Reshaping a minibinder against a SHOCT domain-containing protein

The starting design is a helical minibinder of 77 residues, and its target is a SHOCT domain-containing protein from Halobacteria, possibly a single domain of it. All structures here are predicted, and the effects on binding are computed from them rather than measured.

Target sequence: MGLFGSDDEGLDYEPHGEYVTPERVEKIEDVLDDGEQVMYLTRGSTVDVEGAGSGSSLFGDDRSRKSGTRGYVRAAFTEDRVVVKVPQLLGSDERTVPYHNIVTADLDTGFVNKRISLHTAGPTYHIEVHEPGKDECRDIVAFVRDQIEAVQSGGDTSSNAEPESPADRLREIESLHDDGLLSDDEYEEKREQLIGEL

Starting design: MFEEFEREAREAGLEIDEAMDFVFSVFRMFAREEAKAGPEAVKEEAARFLEEQLRFASVFPPETAEYYRRWLERIRA

The binder meets the target mainly through helices 2 and 3. Near the start of helix 2, its acidic Asp17, Glu18 and Asp21 form salt bridges with basic target residues, while its Phe22 and Met29 lie against the target's strands around His130. On helix 3, binder Glu45 hydrogen-bonds to the target loop carrying Phe111, and binder Gln53 and Phe56 reach the target loop around Gly71. Each trial modifies the running best, initially the starting design.

1. D21A/F22I/E45R/R55F alters both helices. Binder Asp21 pairs with target Arg43, binder Phe22 covers target Arg43, Gly44, Ser45, Tyr72 and His130, and binder Glu45 holds the target's Phe111 loop; binder Arg55 has no steady partner. Once these changes are in the sequence, predicted affinity is far lower. No reliable pose emerges. Losing a salt bridge, an aromatic ring or hydrogen bonds could each be responsible.

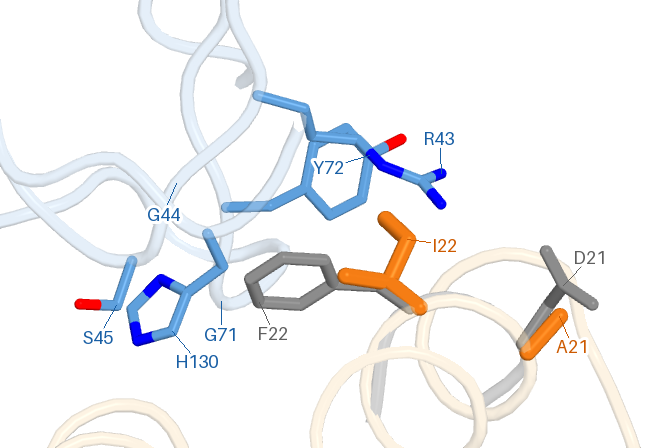
F22I and D21A overlaid on the earlier pose near target Arg43, Tyr72 and His130, with old side chains gray, new ones orange and target residues blue. These views use one predicted model apiece and draw its polar contacts as dashes; the text follows the consensus of the predictions, so the two can differ.

2. In F30L/V42E/F56Y/V59L, the binder's outgoing Phe30 and Val42 rest on target Val112 and Phe111, respectively. Its Phe56 lies against target Ser67, Thr69 and Gly71, and its loop residue Val59 grazes target Thr69 and Leu89. There is reason to expect that this set makes binding much weaker. The binder cannot be placed with confidence. A charge beside the target's nonpolar Phe111 is one plausible cause, though it is not tested alone.

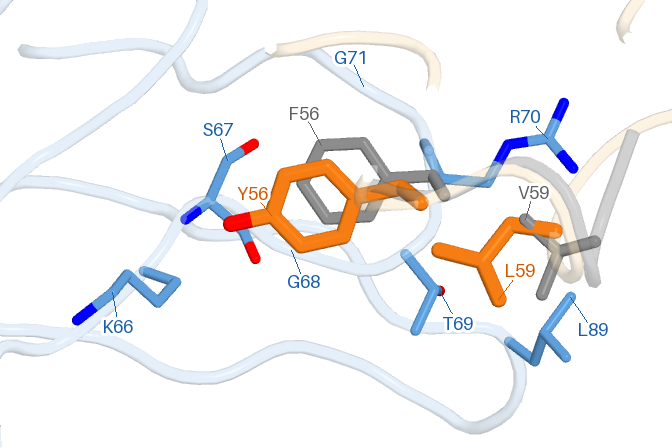
F56Y and V59L overlaid on the earlier pose near target Ser67, Thr69, Gly71 and Leu89.

3. A41F enlarges a residue of binder helix 3 that sits against target Phe111. Note that this change is predicted to weaken affinity greatly. With no dependable pose to inspect, the likely explanation is crowding: a phenyl ring may not fit where a methyl group already reaches the target.

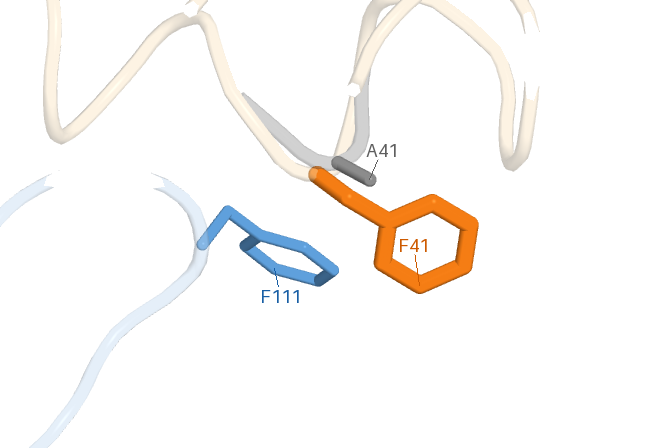
A41F overlaid on the earlier pose beside target Phe111.

4. F22E/E45K puts an acid where the binder's ring covers target Tyr72 and His130, and a base where its glutamate holds the target's Phe111 loop. In this variant, modelled recognition of the target is far poorer. No convincing complex forms. Burying a charge at position 22 is probably costly, and lysine cannot accept hydrogen bonds as glutamate does.

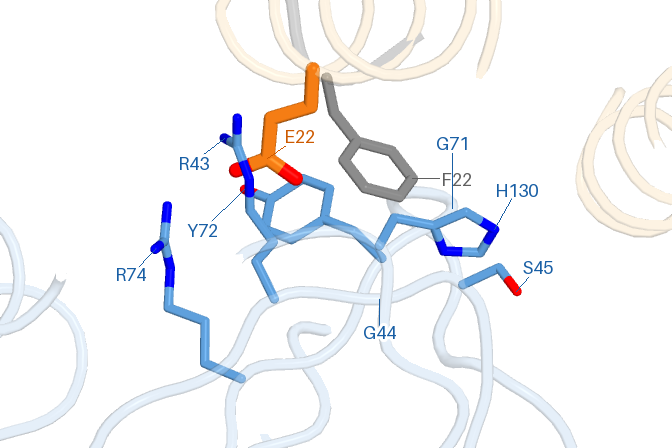
F22E overlaid on the earlier pose near target Arg43, Tyr72 and His130.

5. E45L changes only binder Glu45, which fits against the target's Gly110 to Asn113 loop and hydrogen-bonds to the backbone of its Phe111, Val112 and Asn113. With leucine there, the design ends up binding far worse in the prediction. Its placement becomes uncertain. A carboxylate can gather a loop's backbone NH groups around itself, and nonpolar bulk apparently cannot stand in for it.

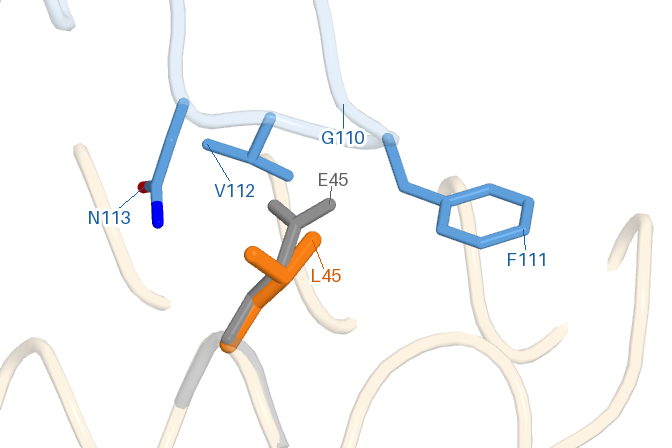
E45L overlaid on the earlier pose beside target Gly110, Phe111, Val112 and Asn113.

6. F24M replaces a ring on binder helix 2 that has no lasting contact with the target. The computed effect is favorable for binding, and this variant becomes the running best. Met24 has no steady target partner either, so the contacts do not explain the gain.

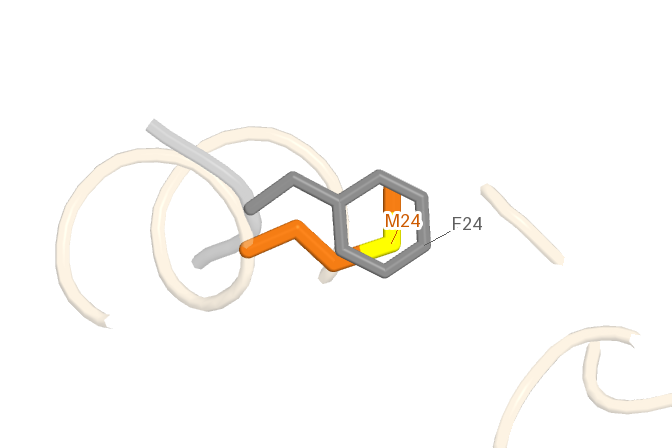
F24M on the binder, with no target residue near enough to draw.

7. F60W enlarges a binder loop residue that only brushes target Arg70 and Gly71. Once it is in the sequence, affinity is expected to be lower, so Phe60 stays. Trp60 does settle against target Arg70, which shows that a firmer contact need not help. The bulky indole may be awkward for the loop to accommodate.

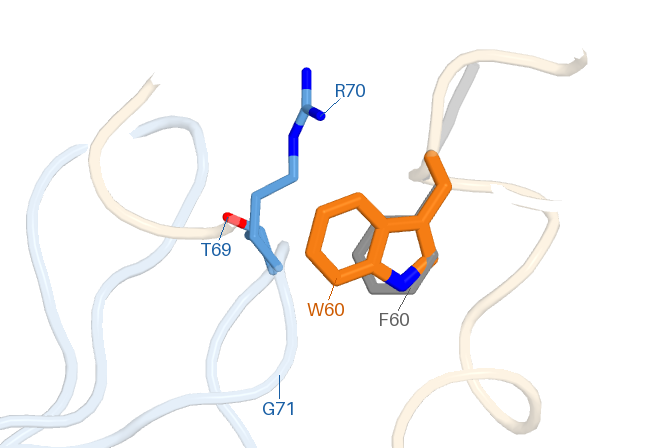
F60W beside target Thr69, Arg70 and Gly71.

8. A19I/E45I replaces binder Ala19, on helix 2 against target Tyr72, and binder Glu45, bonded to the target's Phe111 loop. There is reason to expect much weaker binding from this pair. The pose shifts: Ile45 has no steady target contact, Ile19 meets target Arg70, and binder Glu18 gives up its hydrogen bond to target Tyr72 while binder Asp21 gains one. Given trial 5, losing the carboxylate may be enough, although the larger residue at 19 could contribute.

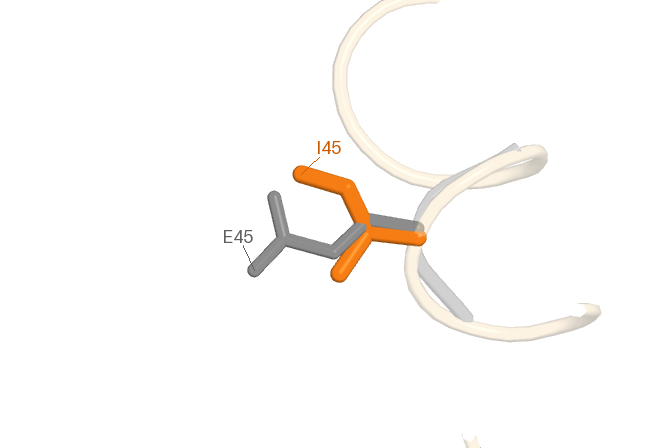
E45I with the old binder overlaid on the new pose and no target residue near enough to draw.

9. M29D changes the helix 2 methionine that lies across target Val112, His130 and Glu131. Note that predicted affinity falls sharply. The binder finds no reliable position. Aspartate probably fails to fill the nonpolar contact while also bringing a negative charge close to target Glu131.

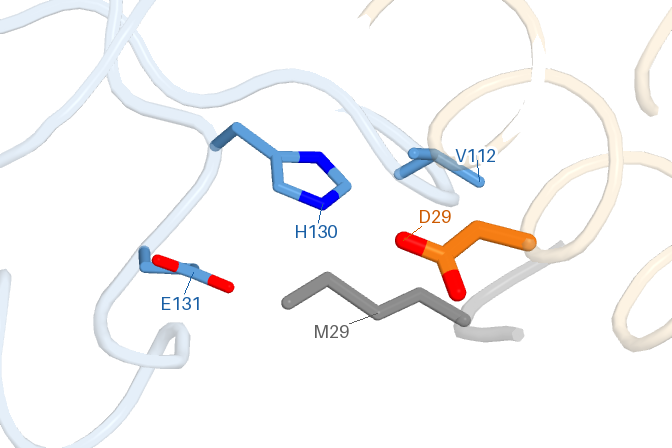
M29D beside target Val112, His130 and Glu131.

10. R55L/F56R alters the end of binder helix 3. In the running best, Arg55 just reaches target Asp62, and Phe56 rests on target Gly68, Thr69 and Gly71. In this variant, computed recognition of the target is much poorer. No trustworthy pose remains. A flat ring may suit the exposed backbone of these glycines better than a flexible, charged chain, but the two changes cannot be separated.

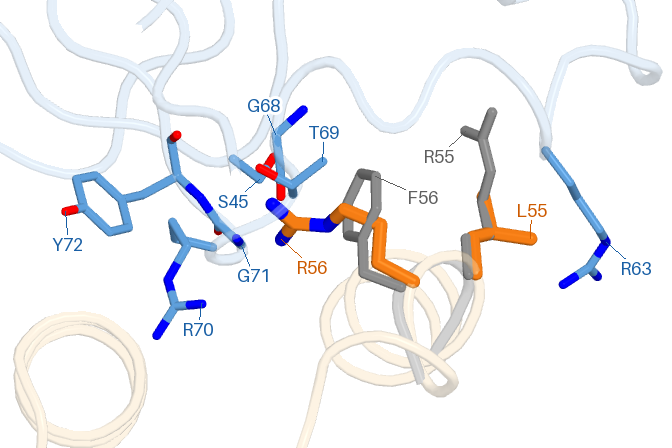
F56R and R55L overlaid on the earlier pose near target Gly68, Thr69 and Gly71.

11. F22Y/A41S/E45N/F56S places neutral polar groups across the binder's face. Its Phe22 covers the target's strands, its Ala41 and Glu45 meet the target's Phe111 loop, and its Phe56 meets the target's Gly71 loop. As for this combination, the design is predicted to end up binding far worse. The complex is too uncertain to read. Asparagine may be too short to replace Glu45, and it lacks the charge, though any of the changes could matter.

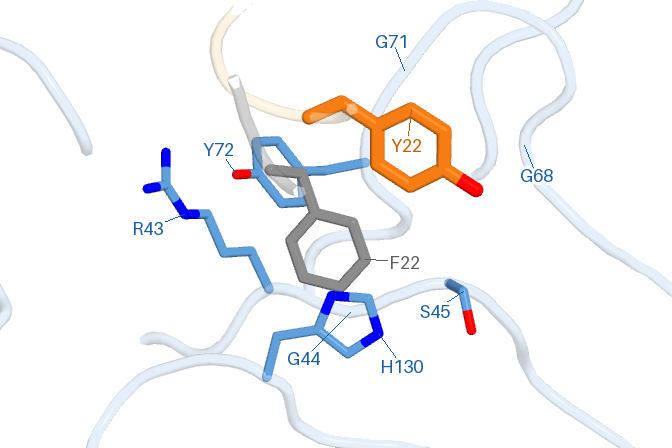
F22Y among target Arg43, Gly44, Ser45, Tyr72 and His130.

12. S25K/M29R adds positive charges to binder helix 2, where Ser25 hydrogen-bonds to target Glu131 and Met29 touches target Val112, His130 and Glu131. The modelled effect is strongly unfavorable for binding. No dependable pose results, despite the nearby acid. Together with trial 9, this suggests that position 29 needs nonpolar packing more than either charge, although Lys25 may share the blame.

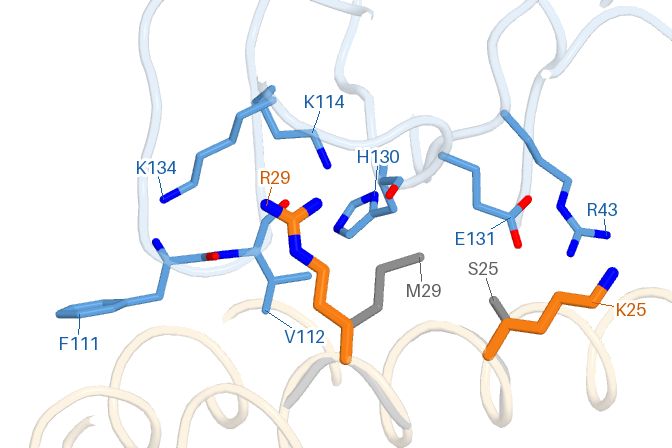
M29R and S25K overlaid on the earlier pose near target Val112, His130 and Glu131.

13. F22Y/V26G adds a hydroxyl to binder Phe22 and removes the side chain of binder Val26, a helical turn away; both touch target His130. Once the pair is in the sequence, expected affinity is far lower. The binder has no clear placement. The hydroxyl may lack room, while glycine could both leave a gap and loosen the helix.

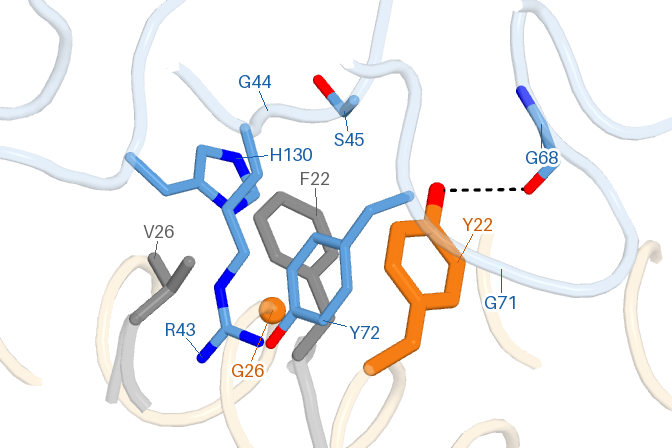
F22Y and V26G near target Ser45, Tyr72 and His130.

14. In A19G/Q53M/S58N/V59G, the binder's outgoing Ala19 touches target Tyr72, and its Gln53 hydrogen-bonds to the backbone of target Gly71. In the binder loop after helix 3, Ser58 has no steady partner and Val59 skims target Thr69, Arg70 and Leu89. There is reason to expect stronger binding, and all four changes join F24M in the running best. Asn58 and Gly59 now make backbone-to-backbone hydrogen bonds with target Thr69, and the Gly59 backbone also bonds to target Arg70. Met53 stays against target Gly71 without the hydrogen bond, and Gly19 makes only light contact. Elsewhere, binder Glu52 and Phe56 engage target Arg65, and binder Phe49 reaches target Ser45. Asparagine and glycine tolerate unusual backbone angles, which may let the two loops pair up, but no single change can be credited.

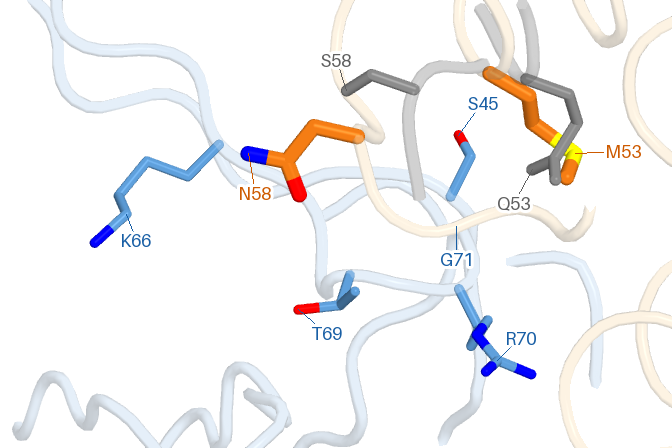
Q53M and S58N near target Thr69, Arg70 and Gly71.

15. F22Q/E52H replaces binder Phe22, which now touches target Gly71 as well as its earlier partners, and binder Glu52 on helix 3. That glutamate hydrogen-bonds to target Ser45, leans on target Thr46 and forms a salt bridge with target Arg65. In this variant, predicted recognition is far poorer. No reliable complex is found. Glutamine probably cannot supply the ring's broad surface, and a mostly neutral histidine is unlikely to keep the salt bridge.

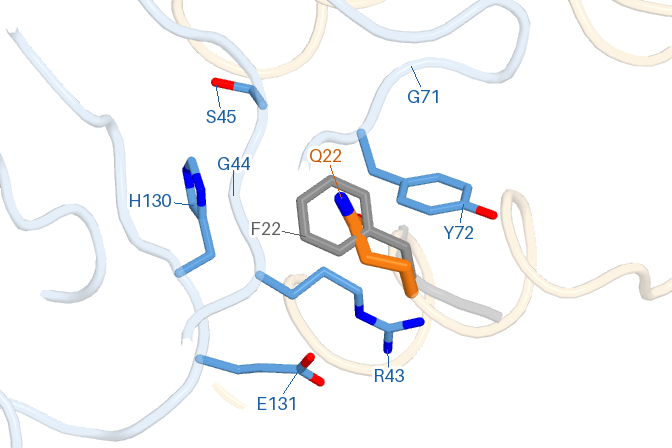
F22Q overlaid on the earlier pose near target Arg43, Tyr72 and His130.

16. D17E/F60L changes two binder loop residues: Asp17 forms a salt bridge with target Arg70, and Phe60 now lies against target Arg70 and Gly71. As for this pair, the design ends up with better modelled binding and becomes the running best. Glu17 keeps the salt bridge and also presses against target Arg70, as do binder Leu60 and Ala57. Binder Glu45 gains a backbone hydrogen bond to target Asn113, while binder Phe22 leaves target Gly71. A longer acid and a smaller nonpolar residue may together fit more closely around the arginine.

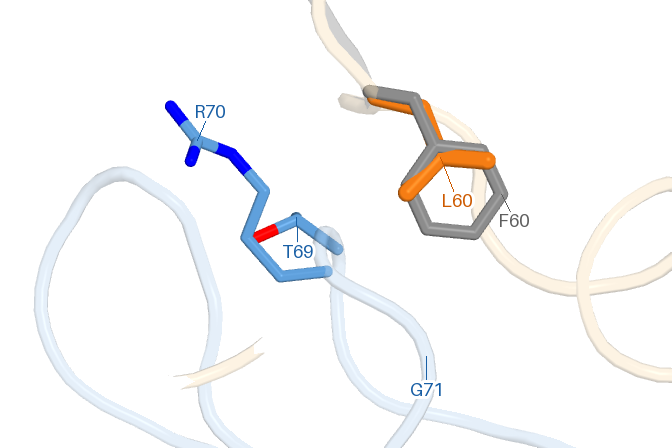
F60L beside target Thr69, Arg70 and Gly71.

The best design overall comes from trial 16 and carries D17E/A19G/F24M/Q53M/S58N/V59G/F60L. It is predicted to bind far better than the starting design, with a confidently modelled interface.

Final design: MFEEFEREAREAGLEIEEGMDFVMSVFRMFAREEAKAGPEAVKEEAARFLEEMLRFANGLPPETAEYYRRWLERIRA

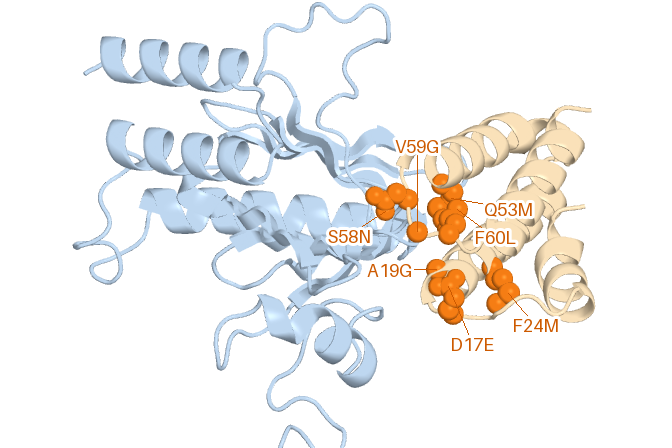
The whole final complex, with the target pale blue, the binder pale orange and side chains that differ from the start as orange spheres.

The predictions favor keeping the center of the interface intact. The clearest preferences, each backed by a single change, are for glutamate at binder position 45 to hold the backbone of the target's Phe111 loop, a small residue at 41 beside it, and a long nonpolar side chain at 29. Phenylalanine at binder positions 22 and 56 also looks worth keeping, though its replacements always come with other changes. Around this center, binder Glu17, Glu18, Asp21 and Glu52 complement the target's basic residues.

The predicted gains come from the margins, and include Met24 for reasons the contacts leave open. The favored binder loop, with Asn58, Gly59 and Leu60, pairs its backbone with target Thr69 and joins binder Glu17 around target Arg70. In the binder, the predictions argue against losing the carboxylate at 45, adding bulk at 41, putting charge at 29 or placing tryptophan at 60.